The target was an Rrf2 family transcriptional regulator from the PVC group of bacteria, possibly a single domain of it: MTPYGKVAQAAISSTSLLAEHYSATGSQRLNSREIAERRQLSQAIVGKVLTTLSQVGIVTGSPGPGGGYTLARAPRLITLSEVVAPFDRLEDTLMCPFGKGWCGTGPQCPLHQKLDQLRHQVSDFLTKTTLASFQT

The starting binder was a nanobody, numbered sequentially along its chain rather than by an antibody scheme: QVQLQESGGGLVQPGGSLRLSCAASGTNFRIYPMGWYRQAPGKERELVASIRFSGRTKYAESVEGRFTISRDNVKNTLYLQMNSLKPEDTAMYYCRDEFTFSWGQGTQVTVSS

In silico complex, binder last:
Amino acid sequence: MTPYGKVAQAAISSTSLLAEHYSATGSQRLNSREIAERRQLSQAIVGKVLTTLSQVGIVTGSPGPGGGYTLARAPRLITLSEVVAPFDRLEDTLMCPFGKGWCGTGPQCPLHQKLDQLRHQVSDFLTKTTLASFQT
Amino acid sequence: QVQLQESGGGLVQPGGSLRLSCAASGTNFRIYPMGWYRQAPGKERELVASIRFSGRTKYAESVEGRFTISRDNVKNTLYLQMNSLKPEDTAMYYCRDEFTFSWGQGTQVTVSS
């Protein structure tokens, strides 16, 4: 089990490539086809990811011929949480072993406090890790 | 530090309306999903409504059509408009940041004649 879903994984994978090509003086723009080829992702998924990330200000650019995307700011200023939060249902992960009918609609399961701690650790990782991790 | 402060609770007659507010700070309010939960005495806390950055909402079946979740990204404030209130809606209402799993302190809503 991962702390994020398949679309969020594609978002991290796509933005990591943009981070590798980032420059303060002139970043290389990459379109959805180029990103999809380099990351072995569906071009349709990458296109939807980039559109959403543009709406939240993580990337800039345009789709279509002659278009392309760059990060909207330096990779060190962009957290993984900003990249995944638009796509992920973090609250739906790390469920208690008795299913969602126990926690959230009934008494706390015996593991509630430990699972809550784990959820906070995952959130902490995502909020404190930036795209700078992908710049060697 | 995420800080969530609810307000707008109170005593109201059946059929009445209330609007709850949750002022948020220390979180990425524009991007993170937010929710309202409630807990009646002797019962478990339950999801009432949630909203994502896109505006997509989800409601508990018991409140759908009567309650509306919304947010103001300029004021960093989450809202719950509660219409056609019933005695069964009596509970402590909590705001939650669904990405950081942080809770507010709660505001009491009491529906009785």

The site was largely helical. The binder's CDR1 lay against target Val56 and the stretch from Ser81 to Pro86, CDR2 reached Thr52, Pro86 and Arg89, and CDR3 extended toward Leu90, Glu91, Arg119 and Ser123. Binding was never measured, and every structure and outcome here came from a predictive model. Each variant was made from, and compared with, the best design so far, called the reference. Edited residues always belong to the binder, and their contact partners to the target.

## Variant 1: positions 28, 96 and 98

Asn28→Ser in CDR1, with Arg96→Met and Glu98→Leu in CDR3, was predicted to be deleterious. Asn28 had only grazed target Glu82, Glu98 had grazed Glu91, and Arg96 had no consistent partner. The variant could not be placed reliably on the target, a result that such marginal contacts did not explain.

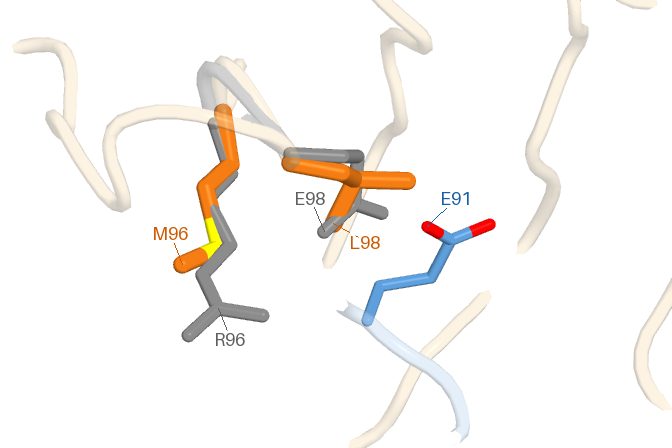
Glu98→Leu and Arg96→Met are shown with target Glu91, with old side chains in gray, new ones in orange and target residues in blue. Here and below, any dashes link polar atoms that lie close in one sampled model; only those that persist from model to model count as bonds in the text.

## Variant 2: positions 52 and 53

Arg52→Lys and Phe53→Met, both in CDR2, gave a poorer predicted binder. Arg52 had hydrogen-bonded to the backbone of target Pro86 and Asp88, while Phe53 rested against Thr52, Val56 and Pro86. No dependable pose emerged. Lysine kept a positive charge near target Arg89 with fewer hydrogen-bonding groups, and flexible methionine may have covered the nonpolar patch less well than a ring.

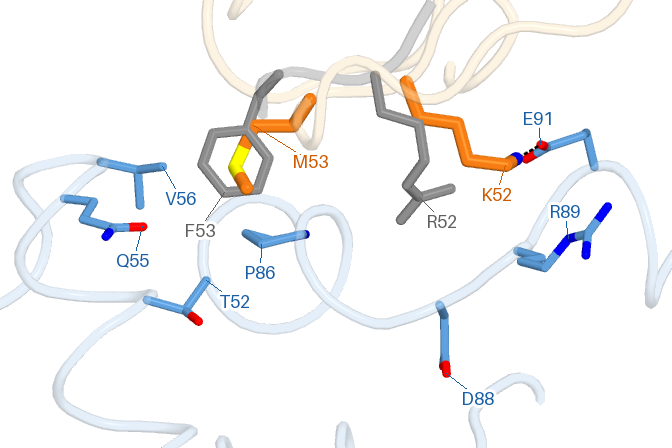
Arg52→Lys and Phe53→Met are shown with target Thr52, Val56, Pro86, Asp88 and Arg89.

## Variant 3: positions 31 and 101

Predicted affinity was lower with Ile31→Val in CDR1 and Phe101→His in CDR3. Ile31 had nestled against target Val56, Glu82 and Pro86, and Phe101 against Leu90, Glu91 and Arg119. The variant's placement was uncertain, but both edits reduced nonpolar surface, which could have loosened either loop's hold.

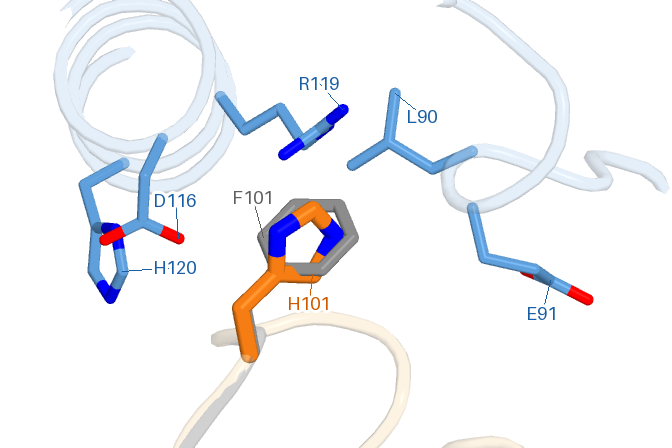
Phe101→His is overlaid on the reference pose near target Leu90, Glu91, Arg119 and His120.

## Variant 4: positions 31 and 101

Pairing Ile31→Val with Phe101→Tyr was expected to hurt. Tyrosine retained the six-membered ring that had lain against target Leu90 and Arg119, yet the model found no convincing complex. Either the added hydroxyl or the shorter side chain at 31 could have been responsible.

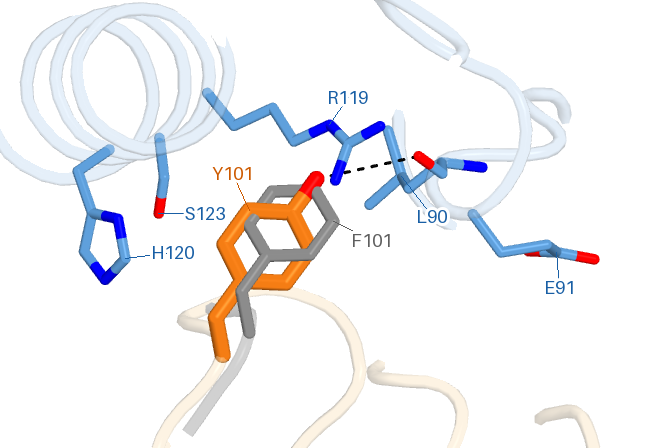
Phe101→Tyr is shown with target Leu90, Glu91, Arg119, His120 and Ser123.

## Variant 5: positions 30, 53 and 99

The combination of Arg30→Gln, Phe53→Leu and Phe99→Ala was predicted to be harmful. In CDR1, Arg30 had hydrogen-bonded to the backbone of target Val56, a residue that Phe53 also covered. In CDR3, Phe99 had fitted among Ser81, Val84, Ala85, Leu90 and Leu126. Shrinking side chains in all three loops plausibly removed too much contact, and the pose was unresolved.

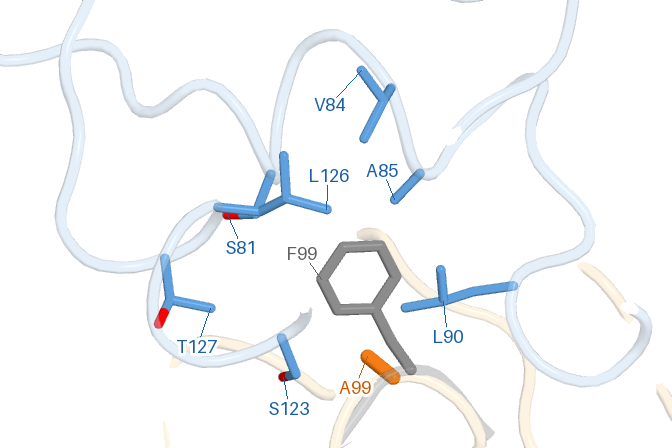
Phe99→Ala is overlaid on the reference pose among target Ser81, Val84, Ala85, Leu90 and Leu126.

## Variant 6: positions 98 and 99

Glu98→Leu and Phe99→Gln gave a better predicted binder, which became the reference. Leu98 settled against target Glu91, replacing an acid that had lain near another acid. Gln99 gave up much of the ring's nonpolar contact but hydrogen-bonded to target Ser81, still touched Ala85 and kept the backbone hydrogen bond to Ser123. Elsewhere, binder Asn28 gained a hydrogen bond to Glu82, and binder Arg52 one to the Ala85 backbone.

A polar partner for Ser81 and relief of charge repulsion may both have contributed. Leu98 had also been present in variant 1, so its effect could not be judged apart from the accompanying edits.

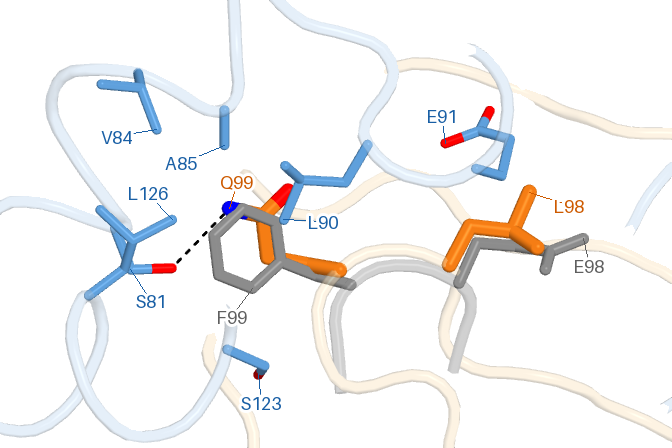
Phe99→Gln and Glu98→Leu are shown with target Ser81, Ala85, Leu90, Glu91 and Ser123.

## Variant 7: positions 32, 50 and 101

Predicted affinity was far lower with Tyr32→Leu, Ser50→Gly and Phe101→Leu. Tyr32 in CDR1 had hydrogen-bonded to target Ser81 and lain against Ala85, and Phe101 now reached His120 and Ser123 as well as its earlier partners. Ser50 in CDR2 had merely brushed Arg89. Leucine offers neither a hydroxyl nor a flat face, which might explain why no credible pose was found.

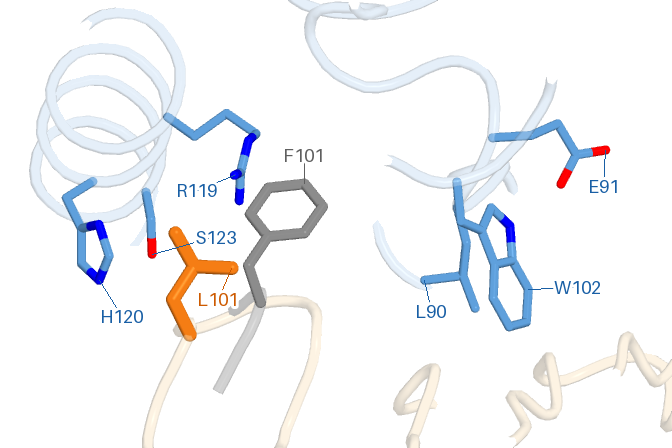
Phe101→Leu is shown with target Leu90, Glu91, Trp102, Arg119 and His120.

## Variant 8: positions 98 and 101

Leu98→Arg with Phe101→Asn was predicted to be strongly deleterious. Arginine could in principle have paired with target Glu91, but the complex was too uncertain to show this. Both edits put polar groups where nonpolar side chains had met the target, and small asparagine was unlikely to span the gap from Leu90 to His120.

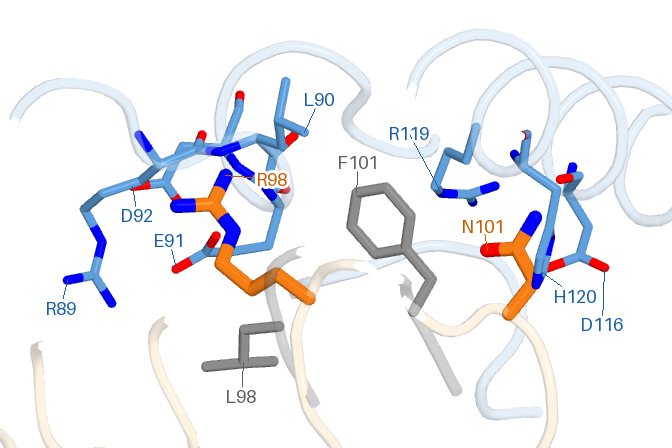
Phe101→Asn and Leu98→Arg are overlaid on the reference pose near target Leu90, Glu91, Arg119 and His120.

## Variant 9: positions 50 and 53

Ser50→Pro and Phe53→Trp were together expected to help, and both were carried forward. Trp53 kept the contacts with target Thr52, Val56 and Pro86, extended to Gln55 and hydrogen-bonded to the Pro86 backbone. An indole, with its broad face and NH donor, seemed well suited to a nonpolar patch bordered by a carbonyl.

Pro50 only skimmed target Leu90 and Leu94, while binder Pro33 came to rest on Leu90. Binder Arg52 lost its bond to Ala85, but both it and binder Lys58 escaped the like charge of target Arg89. Any of these changes could have contributed.

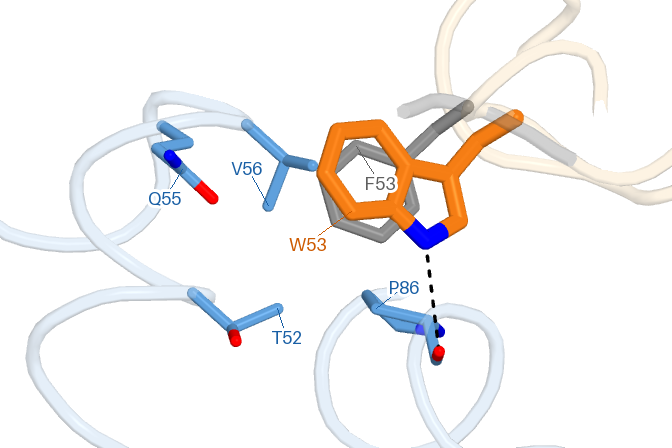
Phe53→Trp is shown with target Thr52, Gln55, Val56 and Pro86.

## Variant 10: positions 50, 52 and 96

With Pro50→Ser, Arg52→Asp and Arg96→Met, predicted affinity was higher, and this variant became the reference. The pose shifted, and the restored Ser50 hydrogen-bonded to target Arg89. Asp52 gave up the salt bridge that Arg52 had by then formed with Glu91 and lay at the fringe of Arg89. Met96 had no lasting contact, where arginine had grazed Asp116.

Binder Tyr32 gained contact with target Glu82, and binder Pro33 moved from Leu90 to Arg89, although binder Lys58 again approached that like charge. Removing positive charge may have made the binder more accommodating to Arg89, but no edit was tested alone.

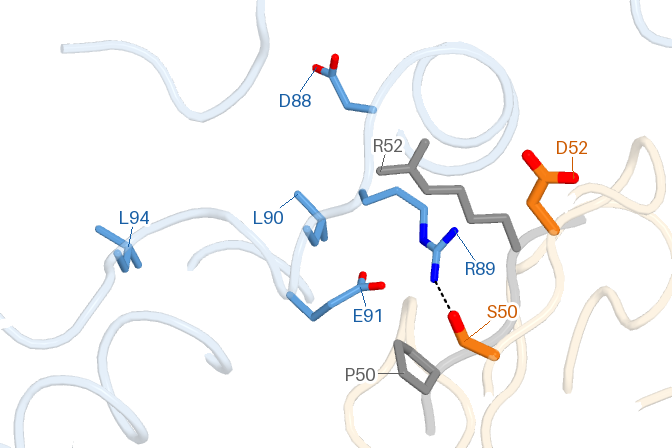
Arg52→Asp and Pro50→Ser are shown with target Asp88, Arg89, Leu90 and Glu91.

## Variant 11: positions 32 and 101

Tyr32→Trp with Phe101→Tyr produced a much poorer predicted binder. Tyr32 had fitted against target Ser81, Glu82 and Ala85, while Phe101 lay between Leu90 and Arg119, its backbone hydrogen-bonded to His120. The variant had no well-defined pose. Both replacements were larger and may have crowded their sites, and tryptophan also lacked the hydroxyl available to Ser81.

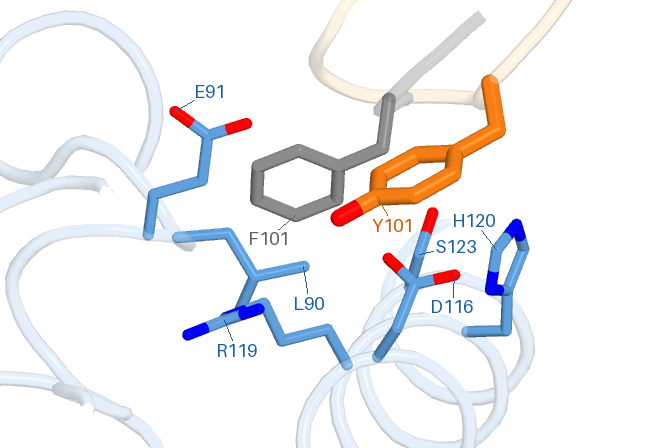
Phe101→Tyr is shown with target Leu90, Glu91, Asp116, Arg119 and His120.

## Variant 12: positions 31, 32 and 101

Ile31→Leu, Tyr32→Trp and Phe101→Tyr were expected to hurt severely. Ile31 had been touching target Val56, Ile58, Glu82 and Pro86, and leucine offered the same volume with different branching. The placement was again unreliable. Since the other two edits had fared badly without it, little could be learned about Leu31.

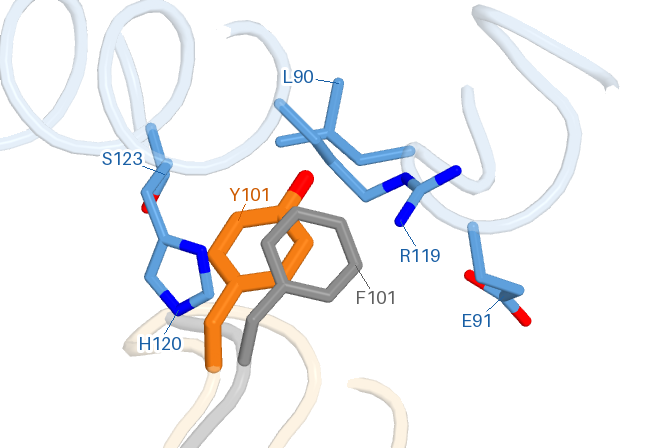
Phe101→Tyr is overlaid on the reference pose near target Leu90, Arg119, His120 and Ser123.

## Variant 13: positions 28, 32 and 53

The set Asn28→Asp, Tyr32→Phe and Trp53→Phe was predicted to be very harmful. Each original side chain had made a hydrogen bond: Asn28 to target Glu82, Tyr32 to Ser81 and Trp53 to the Pro86 backbone. None of the replacements could donate one, and Asp28 would have faced another acid. Those losses may account for the absence of a trustworthy pose.

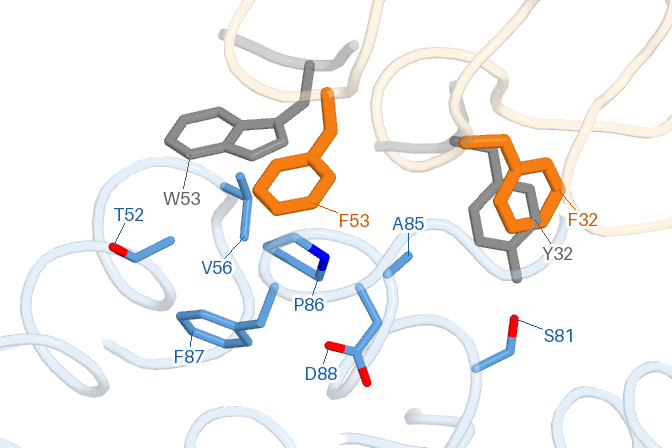
Tyr32→Phe and Trp53→Phe are overlaid on the reference pose near target Val56, Ser81, Ala85 and Pro86.

## Variant 14: positions 30, 53 and 99

Predicted affinity fell sharply with Arg30→Lys, Trp53→Phe and Gln99→Phe. Arg30 had hydrogen-bonded to the backbone of target Gln55 and leaned on Val56. The other edits restored the starting phenylalanines, whose side chains could not bond to Pro86 or Ser81. The model could not settle on a complex, consistent with these polar contacts mattering collectively.

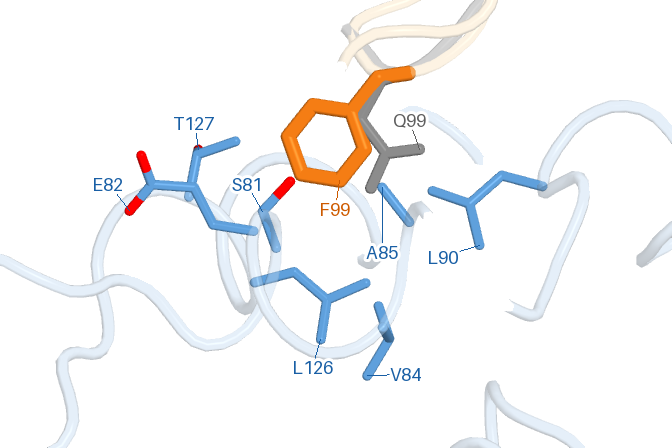
Gln99→Phe is overlaid on the reference pose among target Ser81, Val84, Ala85 and Leu90.

## Variant 15: positions 32 and 100

Tyr32→Phe and Thr100→Val made a far poorer predicted binder. Phe32 still lay against target Ser81, Glu82 and Ala85, but the hydrogen bond to Ser81 was gone. In CDR3, Val100 skirted Ser123 and Thr127 much as threonine had, without reaching His120, and binder Gln99 lost contact with Leu90. The missing tyrosine hydroxyl was a likely cause, though Val100 may also have unsettled its loop.

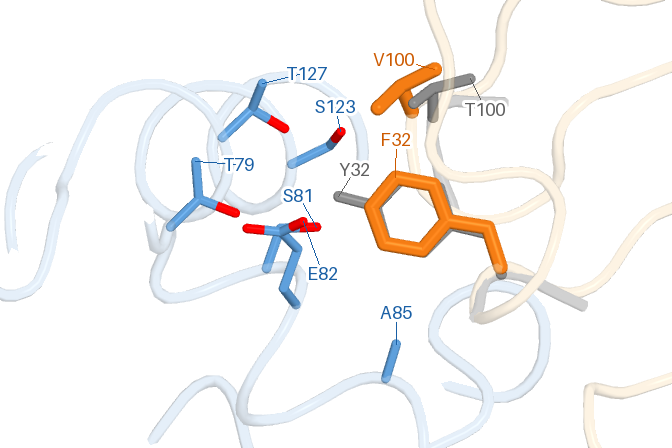
Tyr32→Phe and Thr100→Val are shown with target Ser81, Glu82, Ala85, Ser123 and Thr127.

## Variant 16: positions 98, 100 and 101

Leu98→Thr, Thr100→Val and Phe101→Trp were predicted to be highly deleterious. Threonine offered less surface to target Glu91 than leucine had, and tryptophan may have been too bulky for the space beside Leu90, Arg119 and His120. With no reliable pose, the effects of these CDR3 edits could not be separated.

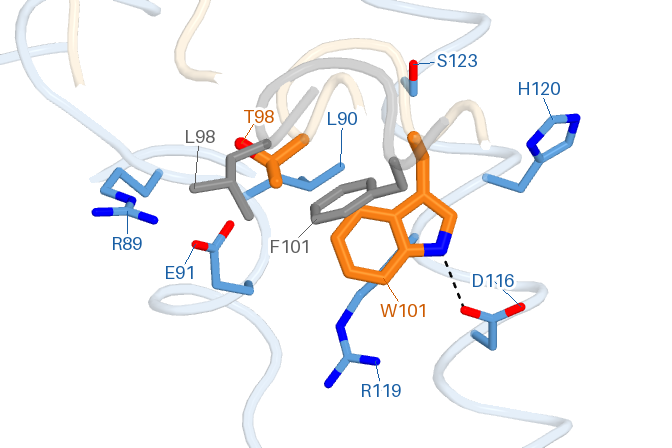
Phe101→Trp and Leu98→Thr are shown with target Leu90, Glu91, Arg119 and His120.

## The resulting design

Variant 10 was the best overall and a far better predicted binder than the start, although its interface was modelled with only moderate confidence. It carried Arg52→Asp, Phe53→Trp, Arg96→Met, Glu98→Leu and Phe99→Gln.

Its sequence was: QVQLQESGGGLVQPGGSLRLSCAASGTNFRIYPMGWYRQAPGKERELVASIDWSGRTKYAESVEGRFTISRDNVKNTLYLQMNSLKPEDTAMYYCMDLQTFSWGQGTQVTVSS

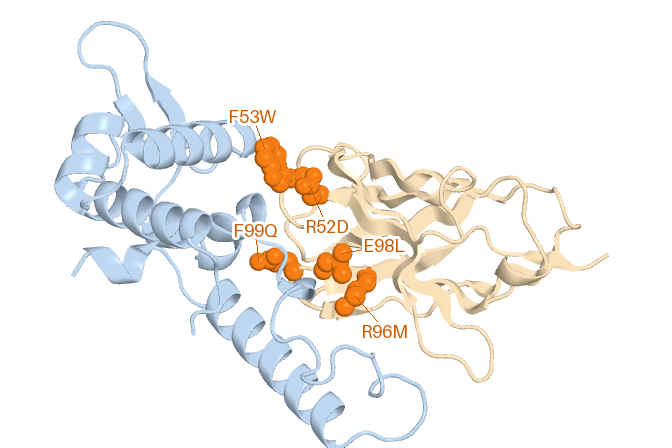
The whole final complex is shown with the target in pale blue, the binder in pale orange and the side chains that differ from the start as orange spheres.

## What the target favored

The predictions favored nonpolar contacts edged with hydrogen bonds, though all the evidence came from combined edits. The target's Val56 and Pro86 patch was best matched by binder Ile31 and a large aromatic donor, Trp53, with Arg30 alongside. Target Ser81 suited polar groups from binder Tyr32 and Gln99, and Glu82 a neutral donor in Asn28. Near Leu90, Glu91 and Arg119, the preferred binder residues were nonpolar Leu98 and Phe101. Around target Arg89, the best design placed a small hydroxyl at 50 and an acid at 52.

The predictions argued against removing the hydrogen-bonding groups at binder positions 32, 53 and 99 and, more tentatively, against clustering positive charge near target Arg89. They also discouraged replacing Phe101, since every variant that did so, whether with a smaller, larger or more polar residue, was a poorer predicted binder.